User: The target is a carrier domain-containing protein from Nocardia: MTQSTEIDADIRDAMVDIVAGVLELDAAEISWNGDFREDYDADSLQGIQILAALERRFGIIISPERLPEMVTLASTYALVLEALAEAGGGNGAR

The starting antibody Fv, numbered sequentially along each chain, is: VH: EVQLVESGGGLVQPGGSLRLSCAASEFTISEKDMSWVRQAPGKGLEWVSVIKDGGSIYYADSVKGRFTISRDSSKNTLYLQMNSLRAEDTAVYYCARALKGVLLGYWGQGTLVTVSS VL: DIQMTQPPSPLFASVGDRVTITCRASQSIRKSLAWYQQKPGKAPKLLIYKASKLESGVPSRFSGSGSETEFTLTISSLQPDDFATYYCQQYKKVSQTFGQGTKVEIK

Folding the sequences together gives this model.
């Protein structure tokens, strides 16, 4: 049984750059658990822009219905990992 | 209310070592950027180190290679291991937590480190 | 590193004065600038963030302005409780740097 809480540094760094870019922040201003709306004044359009940029950067698909879960870098990272696992599975369904 | 309590300061000779602790309450220490900031007697504030909530660690050039920041989530405690201490490291050391993003909104009371022969 | 410069201390003032403290950054920090108040023997207290946003519980006589490289903290009518040292701080870079402080002393 292996327990890992390590964050993939390459994915983390790419996500930080994307989110900071969309929110018009410097990477240092944004924290992993910072709330996009409450801490950084993100709006709905910026949320959509982040989702699209992540899909493009990682070659993944994230359902727009999952946007409410994109609250922090940490919660968004979980979505990216889920989508990467699905993409690695190669299942084209319906 | 958020509280940060530093401990471990004291008198130490040049070349010695000391470990500072900062016990946190009312939040999970791994969820916020945590910093050490020092203030030499009669002087201004100097940032020392940060461990970001995502795990990245950064040091001021003046302490790089000698100081190590770490945290223990099970004890909800931040640490600063200080090795190869010099007289210019004499200061009150503050533990500080981010309030909004990286902004230092919460500070402990400080612990005095004196490096003297 | 980004250097933060404040005017020489002390700044002498009387109760009721309008006090202005300036802070200059060596390069643009946009609005990632905070102001802290520190009294002897105590930890710094955050007053203002994002150059102009007042932290909760801070009296409205405090205000901040500026962007990029030039920033100002203003106390509209100095009160006895306001004699203290004021630090500006940039948080655009992770290596957060402070100005050297401006002490407001009674005239």
């Amino acid at each position: 049984m292996t327990q890992s809480t390590e964050i993939d540094a390459d994915i983390r760094d790419a996500m930080v750059d994307i989110v900071a870019g969309v929110l018009e922040l410097d990477a240092a201003e944004i924290s992993w658990n910072g709330d996009f709306r409450e801490d950084y004044d993100a709006d709905s359009l910026q949320g959509i822009q982040i989702l699209a940029a992540l899909e493009r950067r990682f070659g993944i698909i994230i359902s727009p219905e999952r946007l409410p879960e994109m609250v922090t870098l940490a919660s968004t990272y979980a979505l990216v990992l889920e989508a990467l696992a699905e993409a690695g599975g190669g299942n084209g369904a319906r | 209310e958020v509280q940060l309590v530093e401990s471990g300061g004291g008198l130490v000779q040049p070349g010695g070592s000391l470990r500072l602790s900062c016990a946190a309450s009312e939040f999970t220490i791994s969820e916020k950027d945590m910093s050490w900031v020092r203030q030499a007697p009669g002087k201004g504030l100097e940032w020392v180190s940060v461990i970001k909530d995502g795990g990245s660690i950064y040091y001021a050039d003046s302490v790089k290679g000698r100081f190590t920041i770490s945290r223990d989530s099970s004890k909800n405690t931040l640490y600063l291991q200080m090795n190869s201490l010099r007289a210019e490291d004499t200061a009150v050391y503050y533990c500080a937590r981010a309030l909004k993003g990286v902004l230092l909104g919460y500070w402990g009371q400080g612990t005095l480190v004196t490096v003297s022969s | 590193d980004i250097q933060m410069t404040q005017p020489p201390s002390p700044l002498f003032a009387s109760v009721g004065d309008r006090v202005t403290i300036t802070c200059r950054a060596s390069q643009s920090i946009r609005k990632s600038l905070a102001w802290y108040q520190q009294k002897p023997g105590k930890a710094p207290k955050l007053l203002i963030y994002k150059a102009s946003k007042l932290e909760s519980g801070v009296p409205s006589r405090f205000s901040g302005s500026g962007s990029e490289t030039e920033f100002t903290l203003t106390i509209s009518s100095l009160q006895p409780d306001d004699f203290a040292t004021y630090y500006c701080q940039q948080y655009k870079k992770v290596s957060q740097t402070f100005g050297q402080g401006t002490k407001v002393e009674i005239k």

Advisor: All structures and binding outcomes here are computed predictions, with no measurements behind them.

User: The first step is light-chain K93N, where the lysine grazes target A28. Is it an upgrade over the starting design?

Advisor: No, it's predicted to be a sideways move, so the start remains the baseline. N93 only brushes target D26 and E29, and light-chain R30 loses its hydrogen bond to the target's E24 backbone. Position 93 seems too peripheral to matter much.

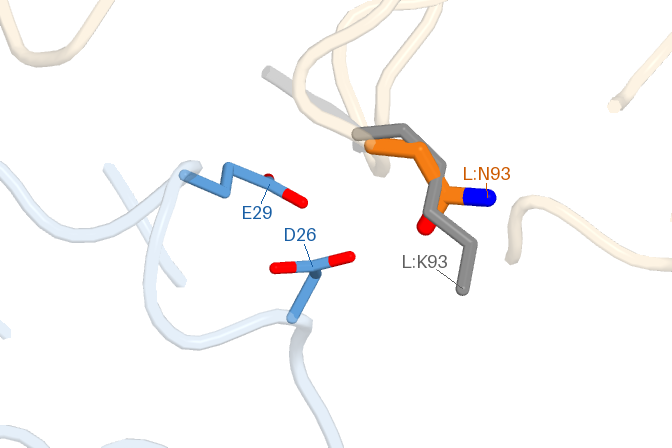
Light-chain K93N, with the old binder laid onto the new pose, the old side chain gray, the new one orange and target D26 and E29 blue. The close-ups each come from a single predicted structure, whose polar contacts are dashed; some don't hold up in repeat predictions, and the text doesn't count them.

User: Heavy-chain E31 lightly touches target N33. How does E31D stack up against the baseline?

Advisor: Roughly level in predicted binding. The shorter aspartate keeps the charge and the same faint contact, which probably explains why.

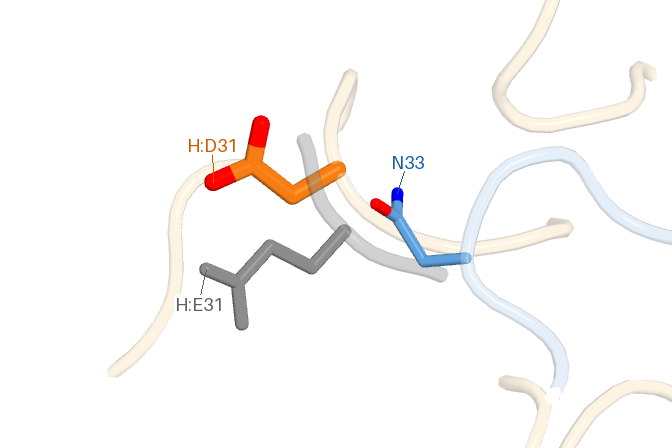
Heavy-chain E31D beside target N33.

User: Next is heavy-chain D53N + light-chain Y91R. D53 rests against target S31 and W32 and hydrogen-bonds to the W32 and N33 backbone and the N33 side chain, while Y91 skims target E29. Is this a stronger binder or a weaker one?

Advisor: A weaker one, by prediction, with no reliable binding pose. Asparagine swaps a hydrogen-bond acceptor for a donor and arginine adds charge, but their effects can't be separated.

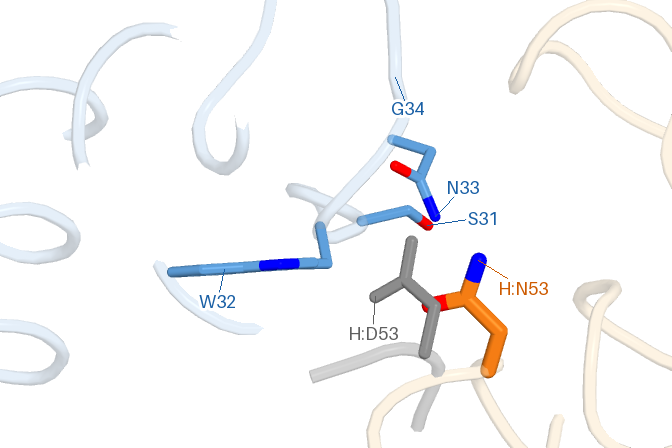
Heavy-chain D53N with target S31, W32, N33 and G34.

User: Light-chain K92 lies against target D26. What is the expected outcome of K92E?

Advisor: Binding is likely impaired, and the antibody can't be placed with confidence. Reversing the charge beside an aspartate plausibly turns attraction into repulsion.

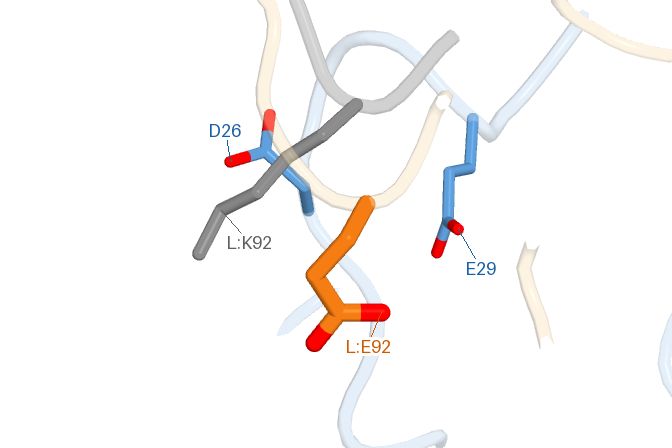
Light-chain K92E with target D26 and E29.

User: Light-chain S32 hydrogen-bonds to target E29. Is S32K an upgrade?

Advisor: No, it's a predicted downgrade, and the pose is uncertain. Although the patch is acidic, lysine may be too long for a site where serine bonds at close range.

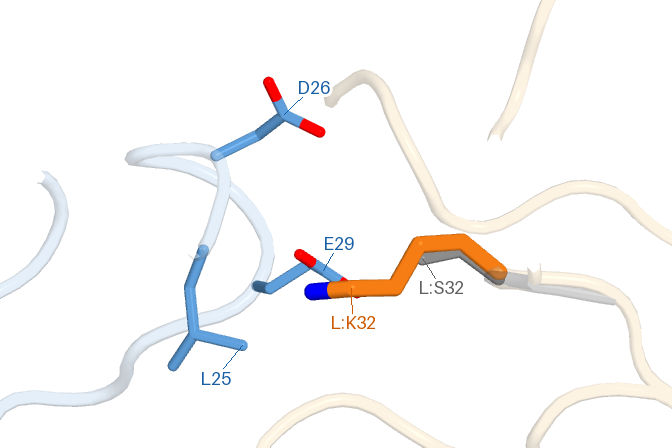
Light-chain S32K laid onto the earlier design's pose, with target L25, D26 and E29.

User: Heavy-chain G54 makes only glancing contact with target I7, R12 and W32. How does G54D compare with the baseline?

Advisor: It's predicted to come out ahead, and becomes the baseline. D54 forms a salt bridge with target R12 and nestles against W32, probably supplying what glycine can't without a side chain. Elsewhere, light-chain R30 gains a salt bridge to target D26, while heavy-chain D33 loses its hydrogen bond to target S31.

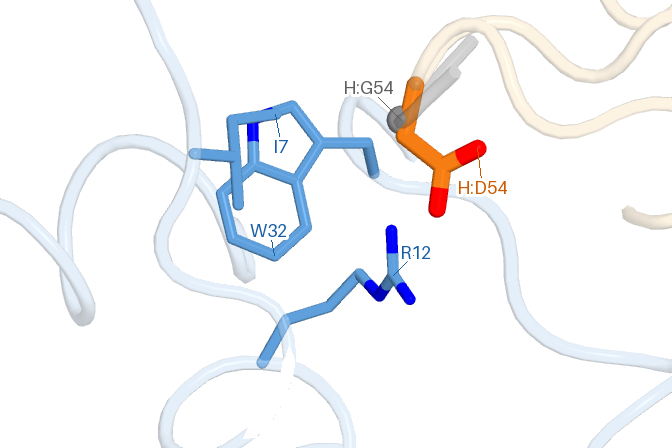
Heavy-chain G54D with target I7, R12 and W32.

User: Heavy-chain D53 still sits against target S31 and W32 and hydrogen-bonds to W32 and N33. Does D53S make a stronger binder or a weaker one?

Advisor: A weaker one, as modelled. Serine only grazes those residues, probably too short to reproduce the carboxylate's hydrogen bonds. Heavy-chain V102 gains packing against target E29, but light-chain S32 loses a hydrogen bond to target D26.

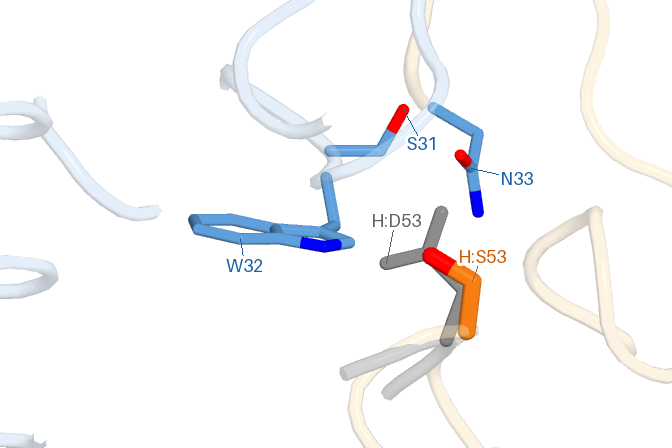
Heavy-chain D53S with target S31, W32 and N33.

User: What is expected of heavy-chain S56Q + light-chain K93N? S56 has no consistent target contact, and K93 just reaches target A28.

Advisor: Binding is likely improved, and both substitutions join the baseline. Q56 leans on target R12, while N93 merely brushes target A28. K93N alone is neutral on the starting design, which suggests that glutamine's longer reach matters, though this step doesn't isolate it. Heavy-chain V102 also gains packing against target E29.

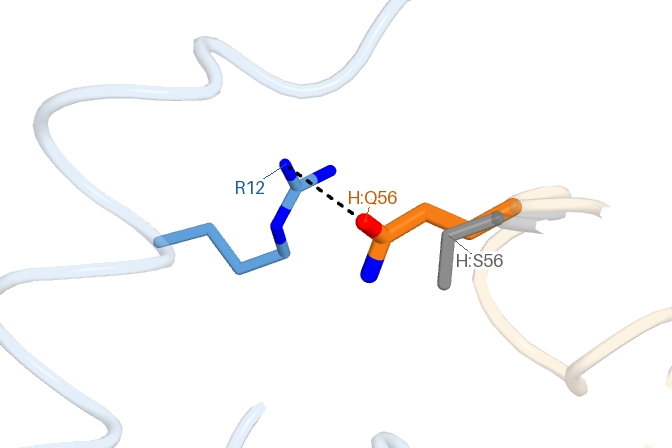
Heavy-chain S56Q beside target R12.

User: Now take heavy-chain V102L + light-chain K50F. Both old residues meet target E29, V102 through packing and K50 through a salt bridge. Is this an upgrade?

Advisor: No, it's a large predicted downgrade. L102 only skims target A28 and E29, and F50 makes no lasting contact. Light-chain K92 also loses a salt bridge to target D26, although heavy-chain K100 gains packing against target D39. Leaving acidic residues without their charged partners is a plausible cause, but neither substitution can be blamed alone.

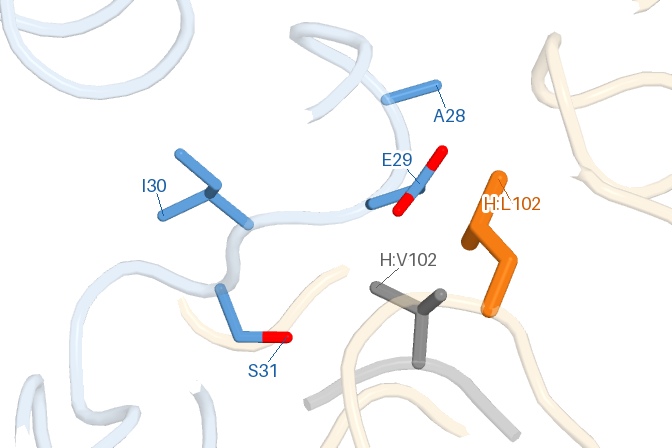
Heavy-chain V102L with target A28, E29, I30 and S31.

User: Heavy-chain D53 lies along target S31, W32 and N33, hydrogen-bonding to the latter two. How does D53L stack up?

Advisor: Far behind the baseline in predicted binding, with no dependable pose. Leucine branches like aspartate, but its side chain can't hydrogen-bond, so shape alone appears insufficient here.

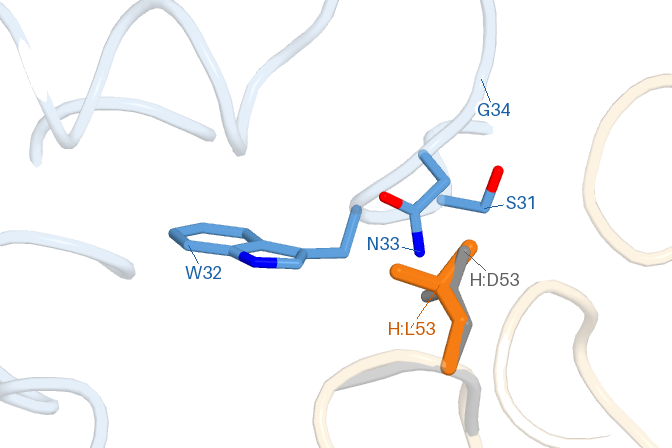
Heavy-chain D53L laid onto the earlier design's pose, with target S31, W32, N33 and G34.

User: Consider heavy-chain E31L + D53S. E31 grazes target N33, and D53 has the contacts just described. Stronger or weaker?

Advisor: Much weaker, by prediction. S53 again makes only faint contact. The L31 backbone hydrogen-bonds to target N33, and heavy-chain D33 regains its bond to target S31, but these apparently can't replace the bonds of D53. D53S already hurts alone on an earlier baseline, while the share due to E31L is unclear.

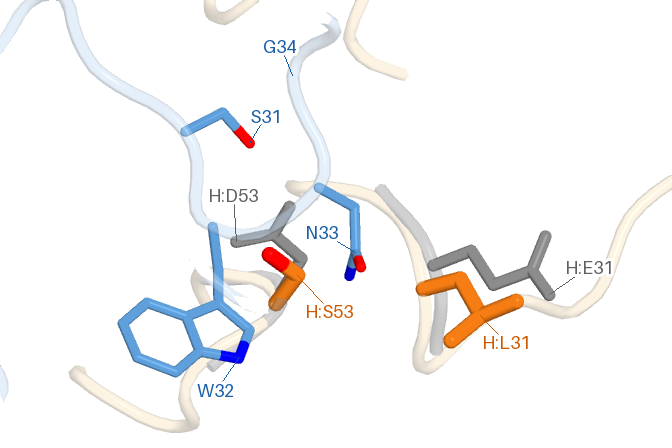
Heavy-chain E31L + D53S with target S31, W32, N33 and G34.

User: Heavy-chain G101 lightly touches target E29, S31, D39 and Y40. What outcome is expected for G101R?

Advisor: Binding is likely impaired, even though arginine forms salt bridges with target E29 and D41 and rests against Y40. Those contacts don't explain the result. The loop may need glycine's small size or backbone freedom.

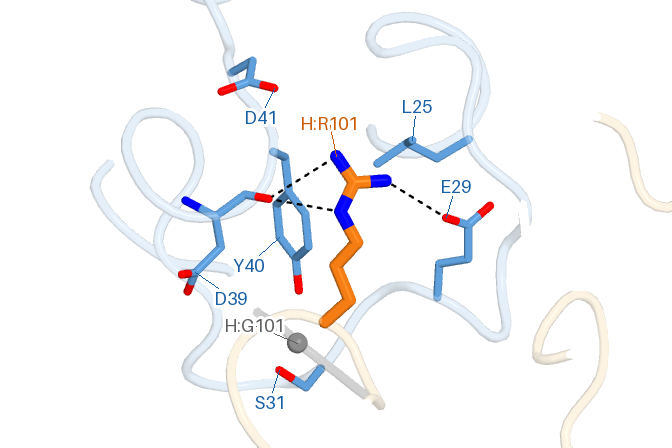
Heavy-chain G101R with target L25, E29, S31, D39, Y40 and D41.

User: Heavy-chain S30 has no regular contact with the target. Is S30L an upgrade?

Advisor: No, it's modelled as a sideways move, and the baseline keeps serine. Leucine scarcely reaches target N33, probably burying too little surface to help.

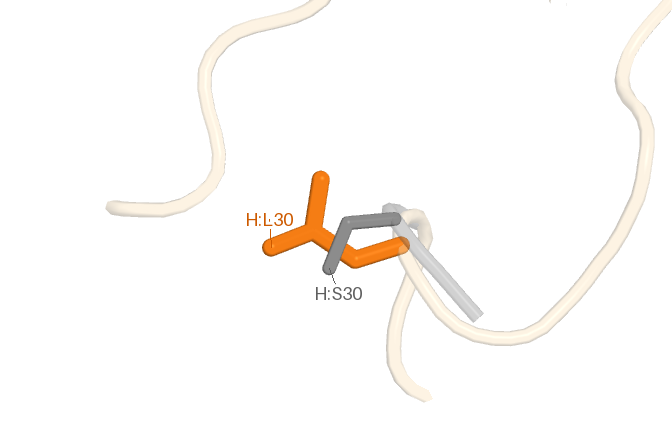
Heavy-chain S30L, with no target residue close enough to be drawn.

User: Heavy-chain K52 also lacks a stable target contact. How does K52R measure up against the baseline?

Advisor: Ahead of it in predicted binding, so the substitution is kept. R52 hydrogen-bonds to the backbone of target A28 and I30. Since the charge is unchanged, the gain probably comes from arginine's broad guanidinium group, which can span neighbouring carbonyls. Heavy-chain K100 also gains packing against target D39 and a hydrogen bond to its backbone. Heavy-chain V102 trades its packing against target E29 for a backbone-to-backbone hydrogen bond with A28.

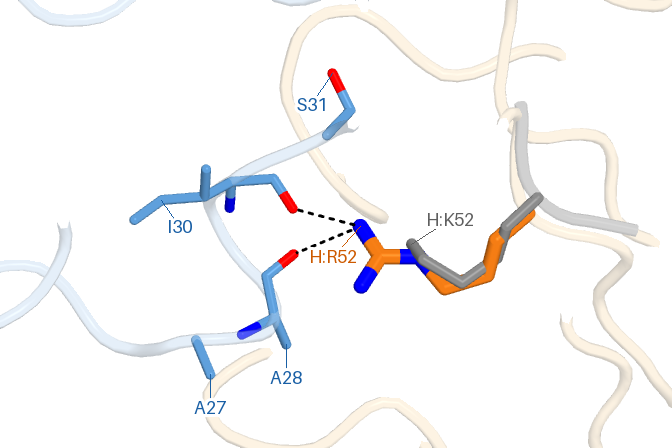
Heavy-chain K52R with target A27, A28, I30 and S31.

User: In heavy-chain E31D + L104A, the glutamate brushes target N33 and the leucine has no persistent target contact. Is the variant a stronger binder or a weaker one?

Advisor: It's predicted to be weaker. D31 keeps the faint contact, A104 makes no steady one, and heavy-chain K100 loses its packing against target D39. E31D alone is neutral on the starting design, so suspicion falls on L104A. The leucine may support the loop carrying K100, though the contacts don't establish that.

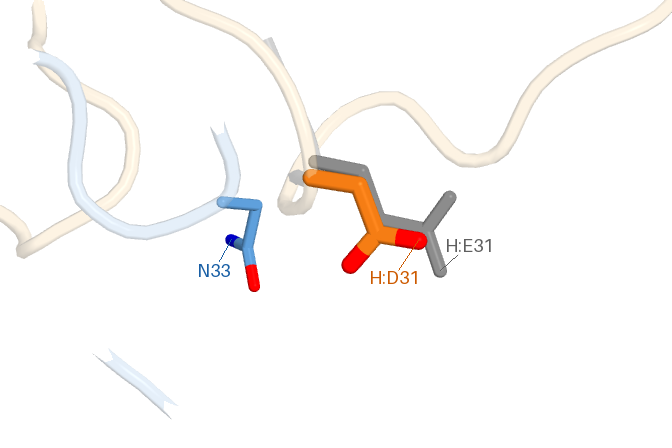
Heavy-chain E31D next to target N33.

User: Which design is best overall?

Advisor: The one carrying heavy-chain K52R + G54D + S56Q and light-chain K93N. It is predicted to bind far better than the start, with a confidently modelled interface.

Its sequence is: VH: EVQLVESGGGLVQPGGSLRLSCAASEFTISEKDMSWVRQAPGKGLEWVSVIRDDGQIYYADSVKGRFTISRDSSKNTLYLQMNSLRAEDTAVYYCARALKGVLLGYWGQGTLVTVSS VL: DIQMTQPPSPLFASVGDRVTITCRASQSIRKSLAWYQQKPGKAPKLLIYKASKLESGVPSRFSGSGSETEFTLTISSLQPDDFATYYCQQYKNVSQTFGQGTKVEIK

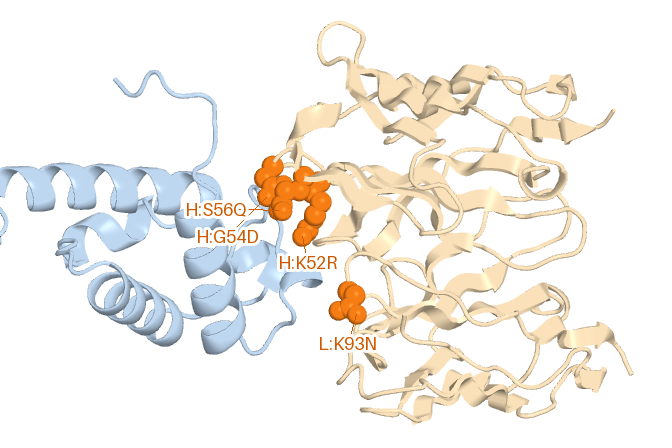
The whole final complex, with the target pale blue, the binder pale orange and side chains that differ from the start as orange spheres.

User: What does this target want from a binder?

Advisor: The predictions favor a polar heavy-chain CDR2 built around D53, whose carboxylate hydrogen-bonds to target W32 and N33. Beside it, they favor arginine at 52 for the target's A28 and I30 backbone, aspartate at 54 for target R12 and W32, and probably glutamine at 56 to lie against R12. In heavy-chain CDR3, K100 engages target D39, while G101 and V102 pair backbone to backbone with target E29 and A28.

On the light chain, they favor positive side chains facing the target's acids: R30 and K92 at D26, K50 at E29, and K53 at D41. The small light-chain S32 hydrogen-bonds to target D26 and E29, and light-chain Y91 rests against E29.

They disfavor replacing heavy-chain D53, reversing the charge of light-chain K92, and putting long basic side chains at light-chain 32 or heavy-chain 101 merely because acids are nearby. Light-chain K50 and Y91 and heavy-chain V102 and L104 also look worth keeping, though that evidence comes only from paired substitutions.